# Designing a minibinder against a DUF4406 protein

The target is a DUF4406 domain-containing protein from Collinsella sp. AF31-11.

Target sequence: MKKAMISQPMAGKTDEEIVEDRERAVAALTAMGYEVVNTYFSDKWYSDEAMKGRGVVQVPLCYLAKSLENMSLCHAAYFVKGWEDARGCRIEHEAAEAYGLEVIHE

Starting binder: SEEMRREQLSKLSQFKQRLERLLEEHPENEGLIEMREEVIRMMERIERGEEVDEDEFYFFLSRVVDVVVSVLQQ

All structures and binding outcomes here are computed predictions, not laboratory measurements.

## 1. Positions 59 and 63

Are glutamine in place of Phe59 and histidine in place of Arg63, both in the binder's third helix, a gain or a loss? A predicted loss, so the starting binder remains the working design. Phe59 lies against target Tyr63 and Lys66, while glutamine keeps only the tyrosine. Histidine trades target Tyr40 for Thr39 and Lys66. Losing the ring at 59 may matter, but the two effects cannot be separated.

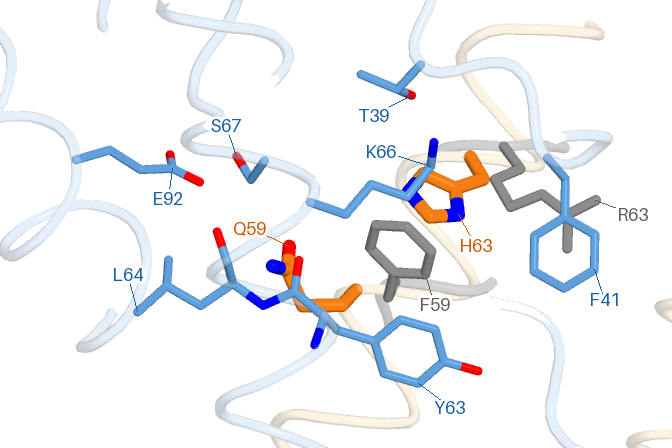
Binder Gln59 and His63 near target Thr39, Tyr63 and Lys66, with old side chains gray, new ones orange and target residues blue. These views use one predicted model apiece and draw its polar contacts as dashes; the text goes by what most predictions agree on, which may be fewer bonds.

## 2. Positions 59 and 65

Will the target be bound less tightly with methionine in place of Phe59 and tyrosine in place of Val65? Yes, far less tightly by prediction, and no reliable pose emerges. Val65, in the third helix, nestles among target Ile18, Val19 and Arg22, where a ring may not fit.

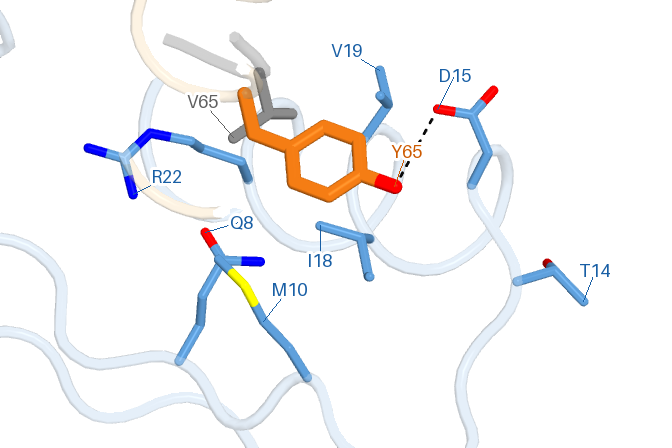
Binder Tyr65 with target Ile18, Val19 and Arg22.

## 3. Positions 65 and 66

Would phenylalanine in place of Val65 and serine in place of Asp66 give a better binder? No, a much worse one is predicted, again without a dependable pose. Serine cannot reproduce Asp66's salt bridge to target Arg22, and a second aromatic at 65 strengthens the suspicion of crowding.

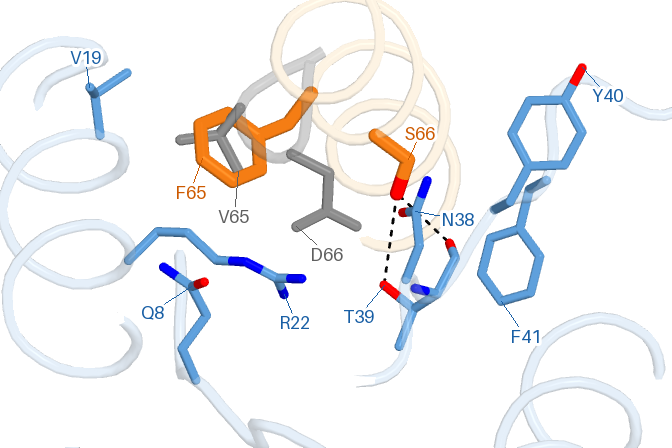
Binder Phe65 and Ser66 with target Val19, Arg22 and Asn38.

## 4. Positions 14 and 61

Is binding better, worse or the same with asparagine in place of Gln14 and phenylalanine in place of Leu61? Far worse, as modelled. Asn14, in the first helix, hydrogen-bonds to target Asp15, and Phe61 reaches beyond target Met10 to Ile18. However, binder Phe15 loses that isoleucine, and binder Arg18 loses its salt bridge to target Asp15. The larger ring may displace these neighbors.

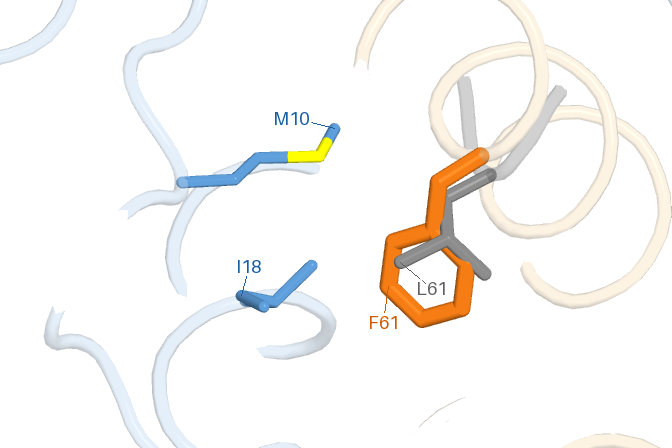
Binder Phe61 with target Met10 and Ile18.

## 5. Positions 15, 38 and 70

Does binding improve with isoleucine in place of Phe15, aspartate in place of Glu38 and arginine in place of Ser70? It is expected to suffer badly. Phe15, in the first helix, covers target Asp15, Ile18 and Val19; isoleucine only grazes the aspartate. Position 38 makes no lasting contact either way. Arg70 adds hydrogen bonds to the backbone of target Val36 and Val37, apparently too little compensation.

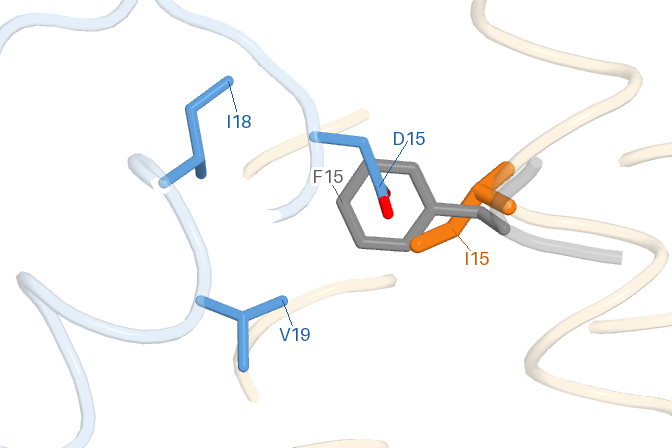
Binder Ile15 with target Asp15, Ile18 and Val19.

## 6. Positions 59, 63 and 66

Are isoleucine in place of Phe59, leucine in place of Arg63 and phenylalanine in place of Asp66 a gain or a loss? A large predicted loss. Ile59 swaps target Lys66 for Leu64, and Leu63 leaves target Tyr40 for Lys66. Phe66 gives up the salt bridge and spreads over target Arg22, Val37, Asn38 and Tyr40. The binder shifts, perhaps to accommodate that ring, and its Val65 loses target Val19.

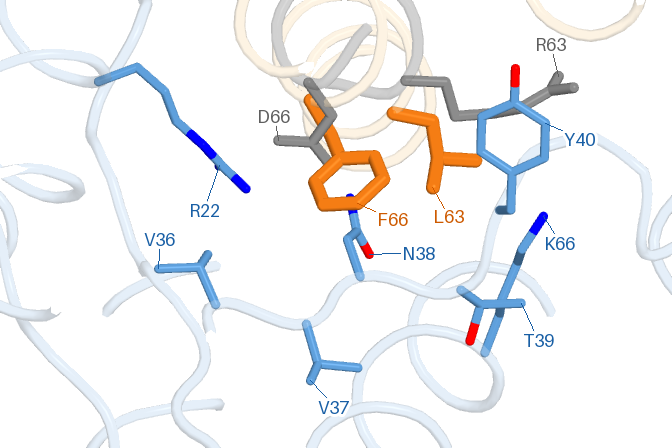
Binder Phe66 and Leu63 with target Arg22, Asn38, Tyr40 and Lys66.

## 7. Positions 18 and 73

Will the target be bound less tightly with tyrosine in place of Arg18 and tryptophan in place of Gln73? Yes, the computed drop is steep. Tyr18, in the first helix, still touches target Val19 but cannot form a salt bridge with Asp15. Near the binder's end, Trp73 adds target Ala27 to its Val26 contact. The lost charge pair plausibly outweighs this peripheral gain.

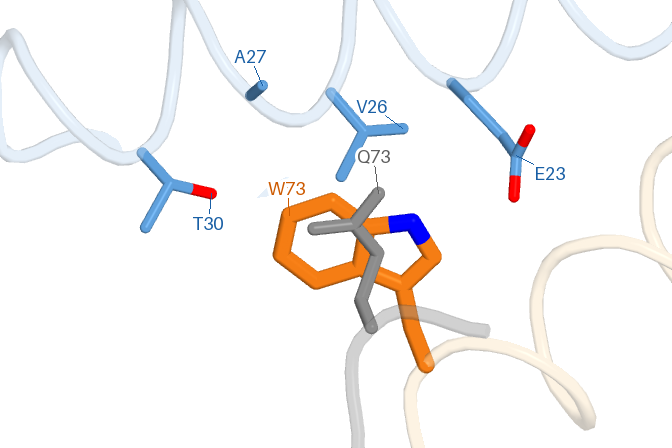
Binder Trp73 with target Val26 and Ala27.

## 8. Positions 15 and 34

Would methionine in place of Phe15 and glutamine in place of Glu34 give a better binder? No, a worse one is predicted. Met15 touches target Asp15 and hydrogen-bonds to it through the backbone, but abandons Ile18 and Val19. Gln34, in the second helix, merely brushes target Ser42. Again, the uncovered nonpolar patch is a likely cost.

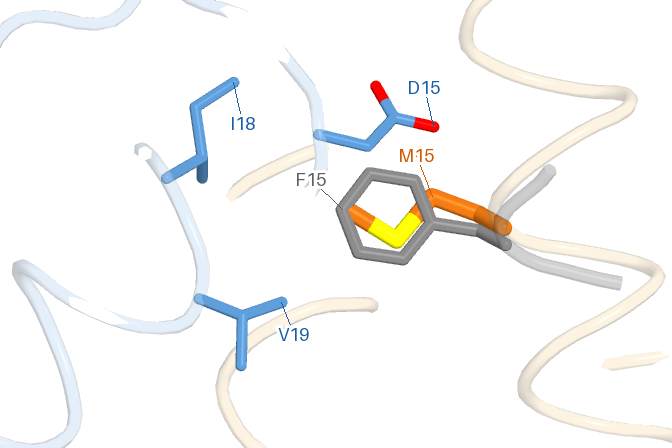
Binder Met15 with target Asp15, Ile18 and Val19.

## 9. Positions 14, 15 and 50

How does the candidate with isoleucine in place of Gln14, lysine in place of Phe15 and tyrosine in place of Glu50 compare? Its predicted binding is much worse. Ile14 still touches target Asp15, and Lys15 forms a salt bridge with it. In a binder loop, Tyr50 turns a like-charge encounter with target Asp48 into a hydrogen bond. These look favorable, yet position 15 again loses target Ile18 and Val19.

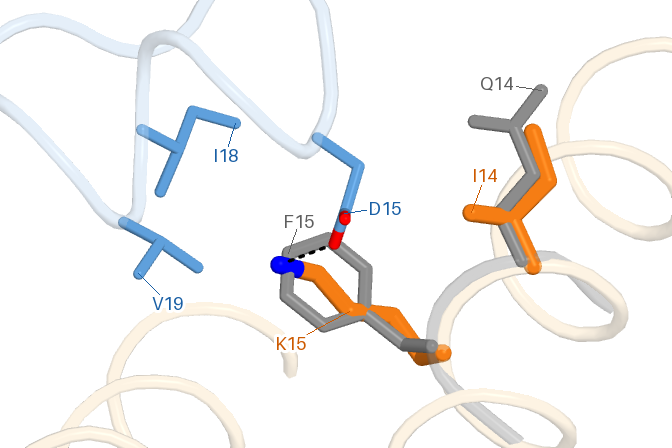
Binder Lys15 and Ile14 with target Asp15, Ile18 and Val19.

## 10. Positions 34, 61 and 69

Does binding improve with aspartate in place of Glu34, asparagine in place of Leu61 and isoleucine in place of Val69? It is predicted to weaken sharply. Asp34 has no stable contact, Asn61 still meets target Met10, and Ile69 keeps target Arg22 and Glu23. The pose shifts, however, and binder Arg45 loses its salt bridge to target Asp48. A polar amide may suit the greasy methionine poorly.

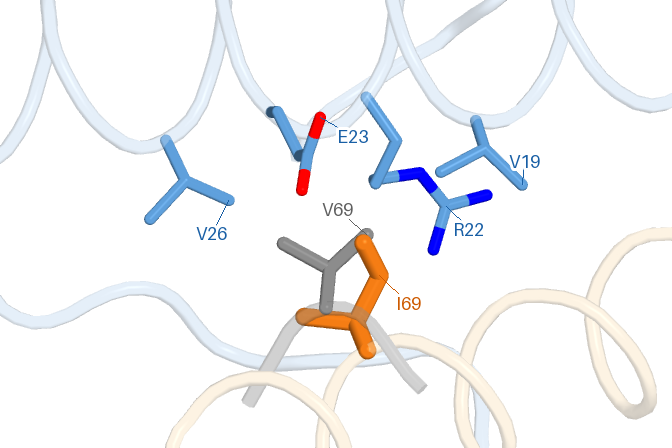
Binder Ile69 with target Arg22, Glu23 and Val26.

## 11. Positions 14, 62 and 69

Are lysine in place of Gln14, leucine in place of Ser62 and arginine in place of Val69 a gain or a loss? The model indicates a loss. Lys14 stays against target Asp15, and Leu62 rests on target Met10 and Arg22, where serine only skimmed the methionine. Arg69 trades target Glu23 for Val26 and brings positive charge beside Arg22, so repulsion may contribute.

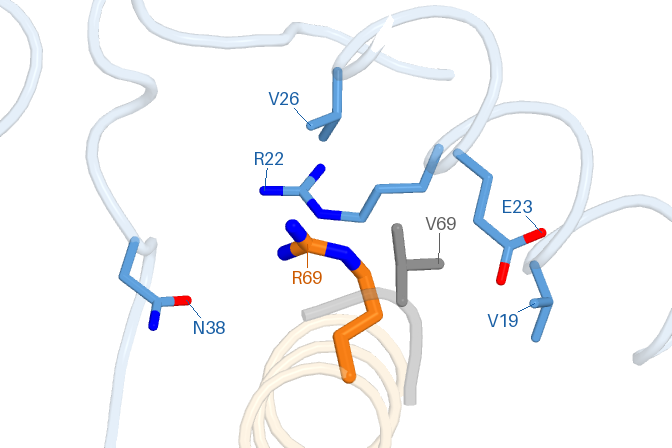
Binder Arg69 with target Arg22, Glu23 and Val26.

## 12. Positions 16, 66 and 69

Will the target be bound less tightly with arginine in place of Lys16, glycine in place of Asp66 and leucine in place of Val69? Yes, according to the prediction. Position 16 remains without a steady partner, and Leu69 keeps valine's contacts. Gly66 loses target Arg22 and Asn38, and glycine tends to destabilize helices, making it the likeliest cause.

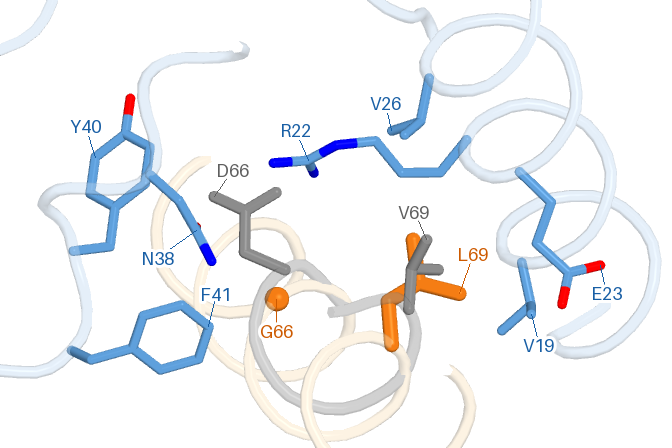
Binder Leu69 and Gly66 with target Arg22, Glu23 and Asn38.

## 13. Positions 34, 58 and 66

Would phenylalanine in place of Glu34, arginine in place of Tyr58 and methionine in place of Asp66 give a better binder? Yes, a better one is predicted, and it becomes the working design.

Tyr58, in the third helix, touched target Met10 and Ala11. Arginine keeps Met10, reaches Gly88 and Cys89, hydrogen-bonds to the backbone of Gln8 and forms a salt bridge with Glu92. Its long stem and charged tip seem well matched to this mixed surface. Met66 lies against target Arg22 and Tyr40, so the old salt bridge there appears dispensable. Phe34 gains target Ser42. No single substitution can claim the improvement.

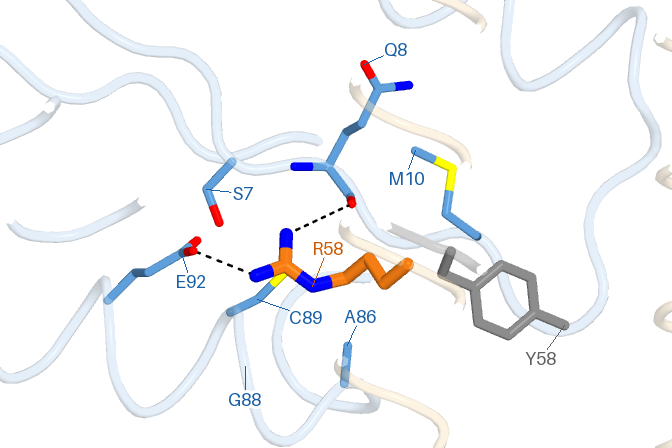
Binder Arg58 with target Gln8, Met10, Gly88, Cys89 and Glu92.

## 14. Positions 15, 56 and 61

Is binding better, worse or the same with tyrosine in place of Phe15, phenylalanine in place of Glu56 and phenylalanine in place of Leu61? Far worse by prediction, with no trustworthy pose. Glu56 touches target Tyr63 and sits near the like-charged Asp48, so replacing it looks reasonable. Added bulk may be the trouble, as suspected earlier for Phe61, but there are no new contacts to judge by.

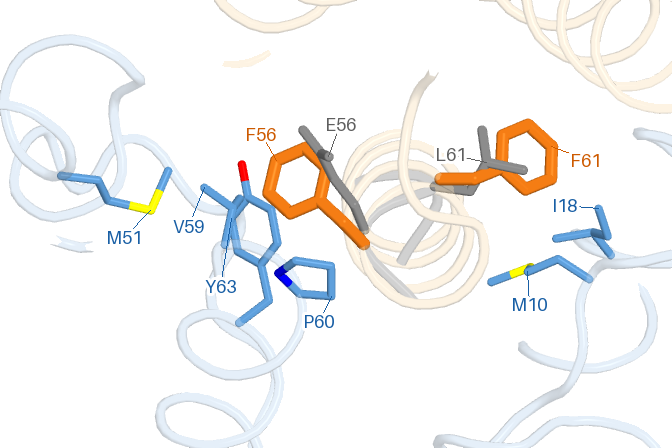
Binder Phe56 and Phe61, laid onto the earlier design's pose, with target Met10, Ile18, Pro60 and Tyr63.

## 15. Positions 11 and 66

Does binding improve with leucine in place of Lys11 and isoleucine in place of Met66? It is expected to improve, and both substitutions enter the working design. Lys11, in the first helix, touched target Ile18 and hydrogen-bonded to the backbone of Met10 and Lys13. Leucine instead settles against Thr14, Asp15 and Ile18. Ile66 keeps target Arg22 and Tyr40 and adds Asn38, while binder Val68 picks up target Val19. Closer nonpolar packing may explain the shared gain.

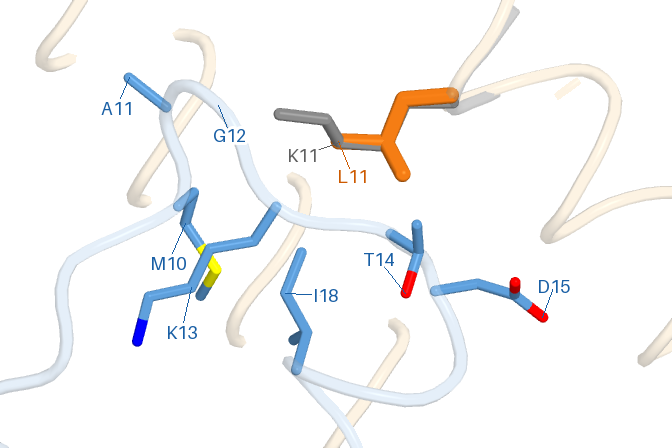
Binder Leu11 with target Thr14, Asp15 and Ile18.

## 16. Positions 58, 66 and 73

Are asparagine in place of Arg58, glutamate in place of Ile66 and leucine in place of Gln73 a gain or a loss? A computed loss. Asn58 retains only target Met10, giving up Gly88, Cys89 and the salt bridge to Glu92. Glu66 pairs with target Arg22 and hydrogen-bonds to Thr39, and Leu73 sits more firmly on target Val26. These additions apparently cannot repay what arginine and isoleucine supplied.

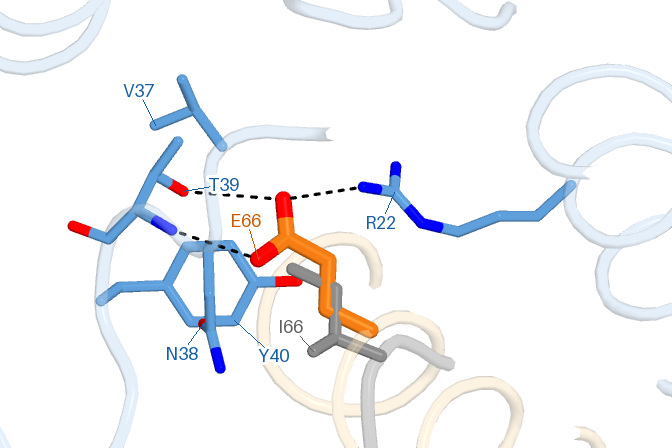
Binder Glu66 with target Arg22, Thr39 and Tyr40.

## 17. Positions 55 and 63

Will the target be bound less tightly with glutamate in place of Asp55 and lysine in place of Arg63? No, about equally tightly by prediction, so the working design stands. Glu55 keeps a hydrogen bond to the backbone of target Gly88 and gains Pro60 and Leu64, but loses the salt bridge to Arg87 and approaches the like-charged Glu92. Lys63 touches target Tyr40, where arginine no longer had a lasting contact. Gains and losses may cancel.

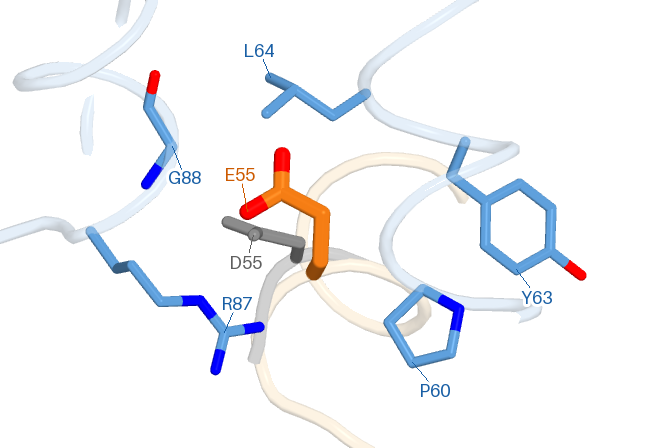
Binder Glu55 with target Pro60, Leu64, Arg87 and Gly88.

## What this target wants from a binder

The best design is candidate 15, carrying Leu11, Phe34, Arg58 and Ile66. Its interface is modelled with confidence, and its predicted binding is far better than the starting binder's.

Final binder: SEEMRREQLSLLSQFKQRLERLLEEHPENEGLIFMREEVIRMMERIERGEEVDEDEFRFFLSRVVIVVVSVLQQ

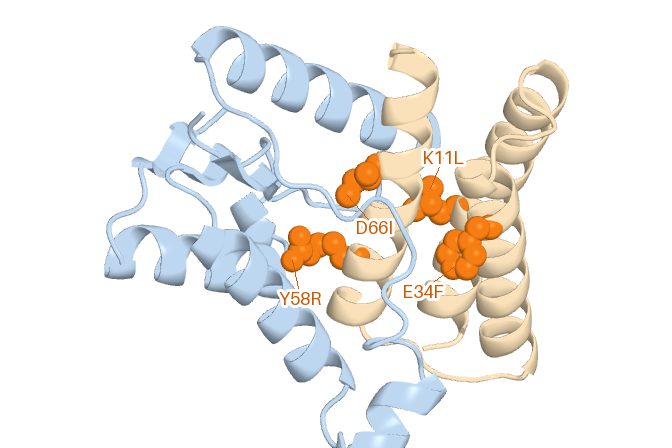
The whole final complex, with the target pale blue, the binder pale orange and side chains that differ from the start as orange spheres.

Because substitutions always came in groups, preferences at single positions are inferences. The predictions favor nonpolar side chains of the right size around target Met10, Ile18, Val19 and Arg22: leucine at binder positions 11 and 61, phenylalanine at 15, and valine at 65 and 69. At 66 they favor isoleucine or methionine against target Arg22 and Tyr40, and at 59, phenylalanine against target Tyr63 and Lys66.

The favored charges include binder Arg58 paired with target Glu92, binder Arg18 with target Asp15, and binder Arg45 with target Asp48. Binder Asp53 and Asp55 both pair with target Arg87, though glutamate at 55 is tolerated alongside lysine at 63.

The predictions argue against aromatic rings at binder positions 61, 65 and 66, against very small residues at 66, and against replacing Phe15 or Phe59. They also discourage shortening Arg58, placing positive charge at 69 beside target Arg22, and trading nonpolar coverage of target Ile18 and Val19 for an extra polar contact.